The starting design was a 69-residue helical minibinder set against a DUF3783 domain-containing protein from an Oscillospiraceae bacterium.

Target sequence: MKSHIRTIVTPKILFYGIEPGSPKGQALAELCRAQNILWEEVPSHRLGDPLGLLAGLSGFSPSAAPWEKETPAREAMVFCGLEEKTVRQLLSKMTQQSLQVELKAVMTAHNQKWPFGALLGELEKEHLALHQK

Starting binder: NLSDEEILKSLAFEFIKEAKEEGYSIDDLDEIVKLAVKNKRIVDQYTKVYGPANEKKLRKYYFILLVRQ

Modelled complex:
Amino acid sequence: MKSHIRTIVTPKILFYGIEPGSPKGQALAELCRAQNILWEEVPSHRLGDPLGLLAGLSGFSPSAAPWEKETPAREAMVFCGLEEKTVRQLLSKMTQQSLQVELKAVMTAHNQKWPFGALLGELEKEHLALHQK
Amino acid sequence: NLSDEEILKSLAFEFIKEAKEEGYSIDDLDEIVKLAVKNKRIVDQYTKVYGPANEKKLRKYYFILLVRQ
């Protein structure tokens, strides 16, 4: 019998900037429910927390200070621990329902330590570079 | 004065842009990766950043970038 140390992630999607009670928020939640995917909205007061903490990974701590940096005014979603096929299927269903979320990312070993707000900032920079000339 | 990682991302996004113009999407990830593995500039730059490239590693990298599109 061997023991090993590794991070176990329960698959979930983190949403930002999408009101849960809105028609769009409800449609996205239903898509997640239909696929048995956990989801939650990241509140503004947790923007300083590491992505890994928000995703439920062990070994991360809450931010000691509030997030005070500028935060993009765009909707976002971050796929945490989902299989590639599940992500592709969800994106396809979103397109079929005309549900657009401009900032999207997958949690990785590298970005899980980033404050969530810092990830949003990087996605905004990429979005602007890719979609504005 | 781009870092090696920034250069790799720029090459990869340009490659994805060209693939999209030819009708490829995230559903064609396997085909995109097979083309990327044959692209010497991408393979060499990937190797500078992450070490030796292979289809498995490039697939993970391109999946991440395609989601960000």

The structures and binding effects described here, however plausible, were computed and not measured.

The binder's fourth helix laid F63 against target E84, V87 and V106, I64 against T108, and V67 against the strand residues F79, K104, A105 and V106. From the first helix, binder F13 rested on target E126 and L130. Salt bridges joined binder K9 and R68 to target E126, binder R59 to E84, and binder D27 to R88. This design was the first baseline, the running best on which each variant was built and judged.

## Variant 1

Swapping I to M at position 26, L to M at 29, F to I at 63 and R to K at 68 was expected to reduce affinity greatly. No reliable pose emerged. Binder F63 and R68 had both made nonpolar contacts that their replacements may not have reproduced.

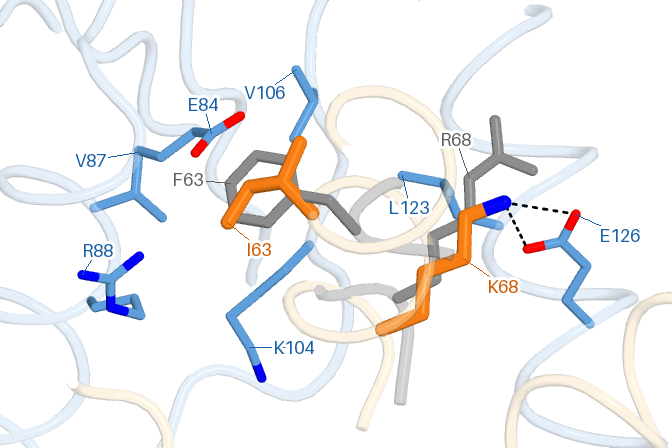
R to K at 68 and F to I at 63 (old side chains gray, new orange), with target E84, V106 and E126 in blue. Each close-up shows one of several predicted models, with close polar atoms joined by dashes; the description keeps to bonds found in a majority of the models.

## Variant 2

With F to Y at position 13, K to R at 17, L to F at 29 and R to I at 59, predicted affinity was far lower. Isoleucine could not keep the salt bridge to target E84, but the complex was too uncertain to assign a cause.

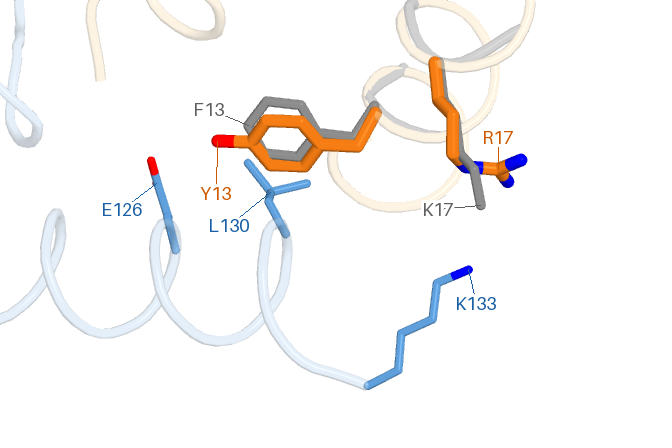
F to Y at 13 and K to R at 17, overlaid on the baseline pose near target E126 and L130.

## Variant 3

The single swap of F to Q at position 63 was strongly disfavored by the calculation. The binder could no longer be placed with confidence. The ring had covered target V87 and V106, a greasy patch that probably offered a polar amide little return for shedding its water.

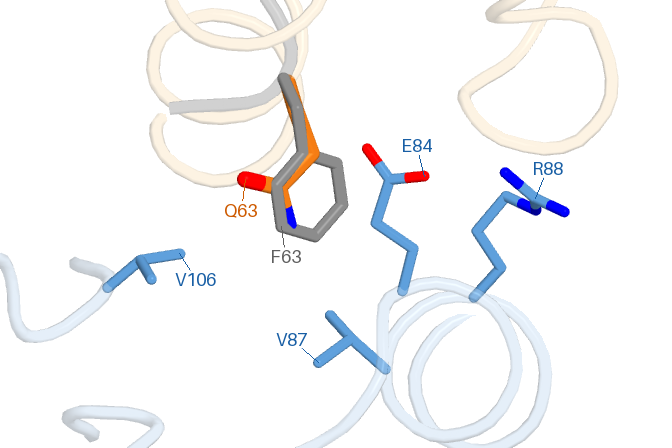
F to Q at 63, beside target E84, V87 and V106.

## Variant 4

Together, F to G at position 13, R to E at 59, F to V at 63 and Q to M at 69 were computed to be very unfavorable. No dependable arrangement was found. Plausible costs included losing both interface rings and facing target E84 with another acid.

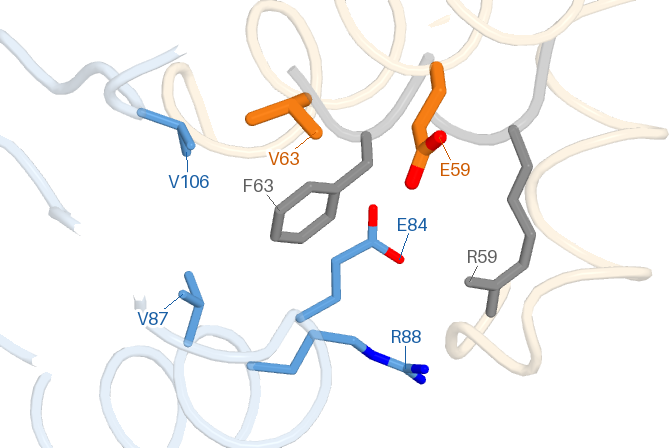
F to V at 63 and R to E at 59, near target E84, V87 and R88.

## Variant 5

Predicted affinity was much lower after swapping L to T at position 29, F to I at 63, I to M at 64 and R to G at 68. The new contacts were unresolved. Binder R68 had touched target L123 and paired with E126, whereas glycine had no side chain to offer and may have loosened the helix.

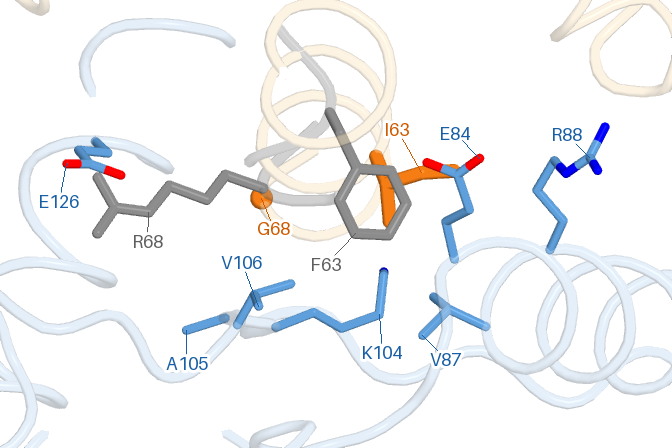
F to I at 63 and R to G at 68, with target V87, V106 and E126.

## Variant 6

The calculation heavily disfavored K to D at position 17, D to E at 27, R to L at 59 and F to W at 63. It gave no trustworthy pose. Leucine removed the charge paired with target E84, and tryptophan may have been too bulky beside target V87 and V106.

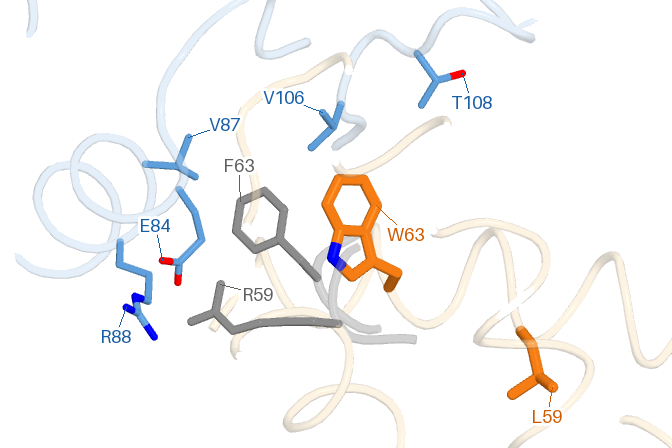
F to W at 63 and R to L at 59, near target E84, V87 and V106.

## Variant 7

On its own, D to W at position 27 was expected to reduce affinity. This loop residue traded its salt bridge with target R88 for a backbone hydrogen bond to that residue and packing against R88 and L91. Binder I26 also lost contact with R88. The added surface apparently did not repay these losses.

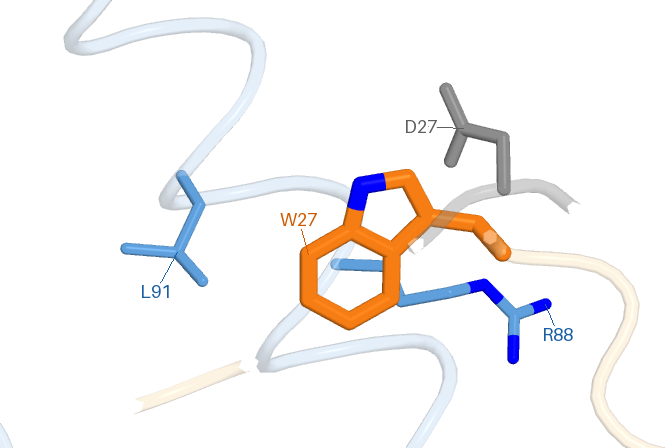
D to W at 27, beside target R88 and L91.

## Variant 8

Swapping D to E at position 27, F to L at 63, V to I at 67 and Q to T at 69 was computed to be unfavorable. Binder E27 only grazed target R88, and L63 kept target E84 but not V87 or V106. New contacts from binder I67 to V87 and T69 to target L130 seemingly did not compensate.

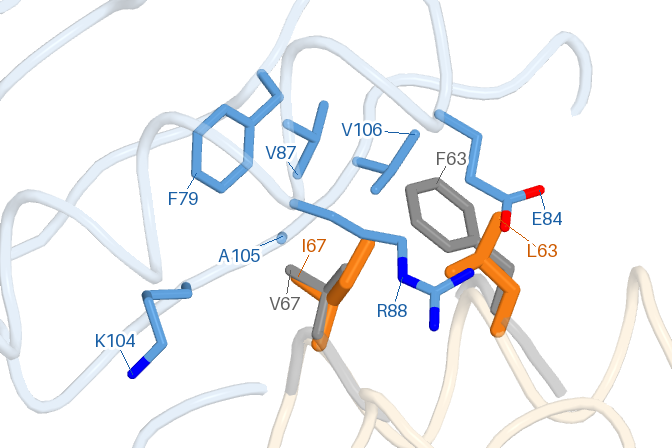
V to I at 67 and F to L at 63, with target F79, E84, V87 and V106.

## Variant 9

For F to Y at position 13, D to Y at 27, V to I at 67 and Q to F at 69, predicted affinity was lower. Binder Y13 hydrogen-bonded to target E126, and Y27 to the backbone of target L91 and S92. Binder I67 kept the strand contacts, while F69 met target L130. The missing salt bridge to target R88 was again a possible cost.

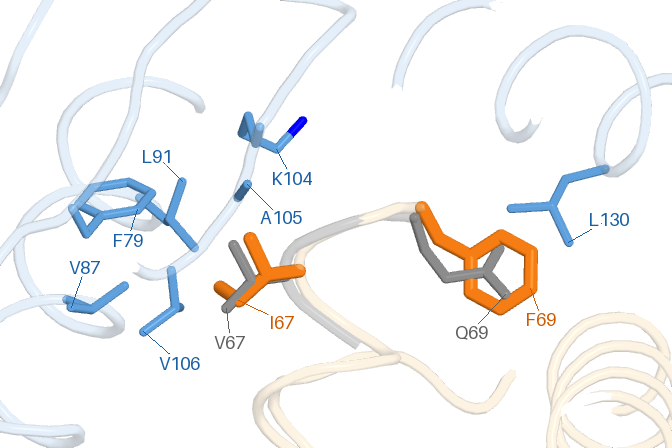
V to I at 67 and Q to F at 69, near target F79, V106 and L130.

## Variant 10

Combining I to S at position 26, R to E at 59, F to L at 63 and V to I at 67 was expected to reduce affinity sharply. The binder's placement was uncertain. Serine offered target R88 less packing surface, and glutamate may have repelled target E84.

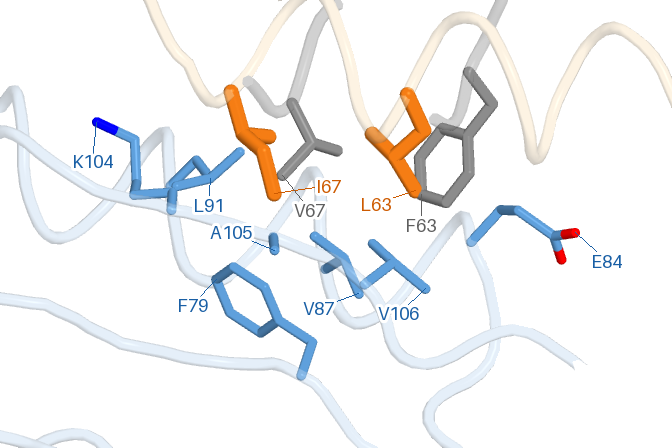
V to I at 67 and F to L at 63, beside target F79, V87 and V106.

## Variant 11

The swaps F to H at position 13, L to Y at 29, R to E at 59 and R to K at 68 were disfavored by the calculation. Binder E59 made no lasting contact, giving up the salt bridge to target E84. Binder H13 and K68 both stopped packing against target E126, although the lysine still paired with its charge. These losses may have outweighed binder Y29's new hydrogen bond to E84 and contact with target R88.

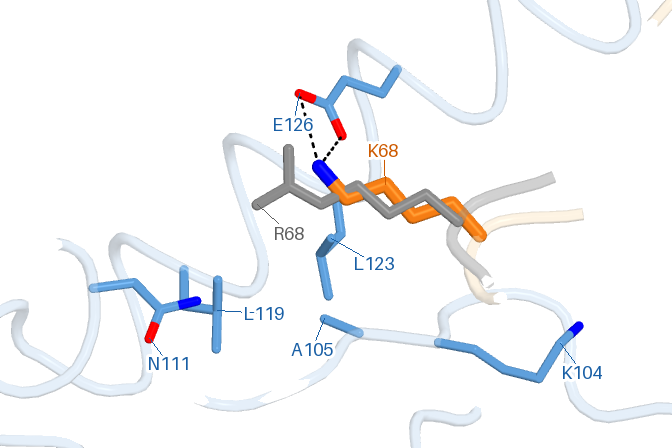
R to K at 68, near target L123 and E126.

## Variant 12

On its own, L to F at position 29 was expected to enhance affinity. Leucine in the second helix had only brushed target E84, whereas the ring lay against both E84 and R88, probably using the nonpolar stems of these charged side chains. Binder I26 also reached target S92, D27 hydrogen-bonded to it, and F63 met R88. This became the baseline, showing how variant 2 had concealed a useful swap.

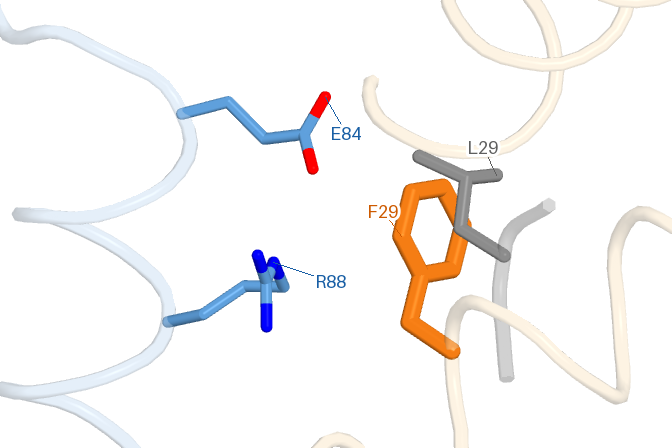
L to F at 29, beside target E84 and R88.

## Variant 13

With K to E at position 34, V to I at 43, Y to F at 50 and L to Y at 66, predicted affinity was higher. None of these residues held steady contact with the target before or after. A salt bridge appeared between binder D30 and target R88, suggesting an indirect effect of unclear origin. All four swaps were carried forward.

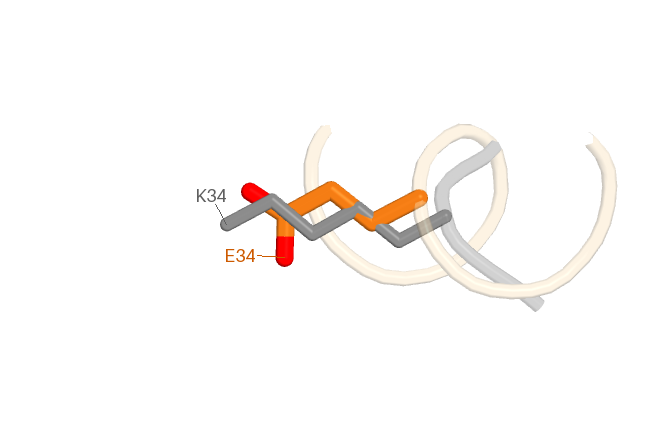
K to E at 34, with no target residue near enough to draw.

## Variant 14

Swapping K to A at position 9, D to L at 27, F to V at 29 and R to I at 59 was computed to be highly unfavorable. No convincing complex resulted. The new side chains could not supply the baseline's salt bridges to target E122, E126 and E84, and valine lacked the ring that had covered target R88.

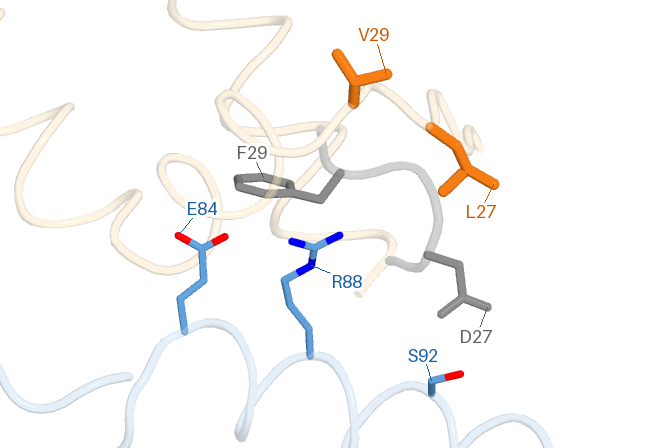
D to L at 27 and F to V at 29, overlaid on the baseline pose near target E84, R88 and S92.

## Variant 15

The swaps S to T at position 3, A to F at 12, Y to L at 62 and F to L at 63 were favored by the calculation. The first three positions had no steady target partner. Binder L63 retained target E84 but gave up V87, R88 and V106, and binder Q69 lost its packing with target L130. The contacts did not explain the improvement. All four swaps entered the baseline.

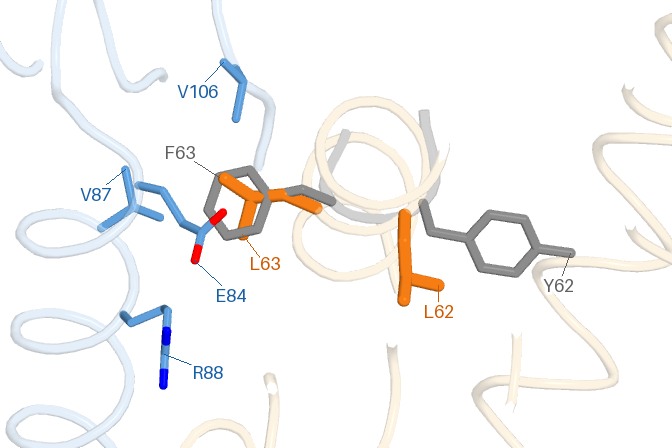
F to L at 63 and Y to L at 62, with target E84, V87, R88 and V106.

## Variant 16

Predicted affinity was far lower with D to I at position 27, F to R at 29, I to L at 64 and V to A at 67. The pose was unreliable. Alanine may have left a gap over the target's strands, and arginine may have been repelled by target R88.

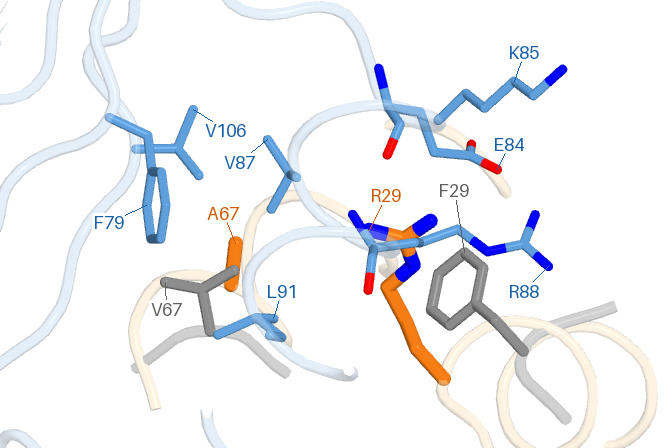
V to A at 67 and F to R at 29, overlaid on the baseline pose near target F79, E84, R88 and V106.

## Variant 17

The single swap of F to N at position 13 was expected to reduce affinity greatly. The ring had rested on target E126 and L130, but asparagine only skimmed L130. Binder K9 lost its salt bridges to target E122 and E126, and I26 left target R88. The fourth helix gained contacts with target V87, L91 and V106, suggesting that the binder had shifted without its ring.

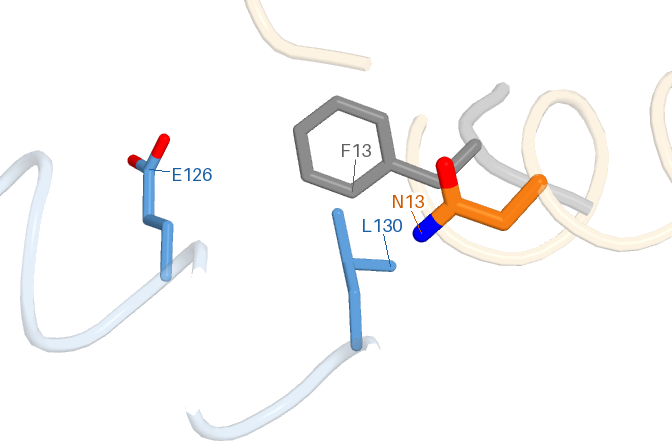
F to N at 13, beside target E126 and L130.

## The resulting design

Variant 15 was the best overall, with predicted affinity far higher than at the start and a confidently modelled interface. It combined the swaps of variants 12, 13 and 15.

Final binder: NLTDEEILKSLFFEFIKEAKEEGYSIDDFDEIVELAVKNKRIIDQYTKVFGPANEKKLRKYLLILYVRQ

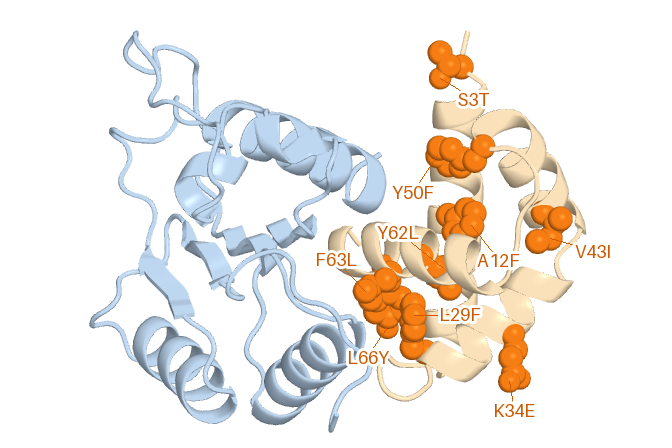
The final complex, with the target pale blue, the binder pale orange and side chains that differ from the start as orange spheres.

The predictions favored phenylalanine at binder position 13, against target E126 and L130, and at 29, against target E84 and R88. Position 63 accepted phenylalanine or, in the final combination, leucine. Binder I26, I64 and V67 completed the nonpolar packing, with V67 on the target's strands, though none was tested alone.

Around these contacts, the favored design matched charges: binder K9 and R68 faced the target's acidic E122 and E126 patch, R59 paired with target E84, and D30 with target R88. Binder D27 hydrogen-bonded to target S92.

The clearest choices to avoid in the calculations were asparagine at 13, glutamine at 63 and tryptophan at 27. Every variant that replaced binder R59, V67 or R68 was also disfavored, though always alongside other swaps.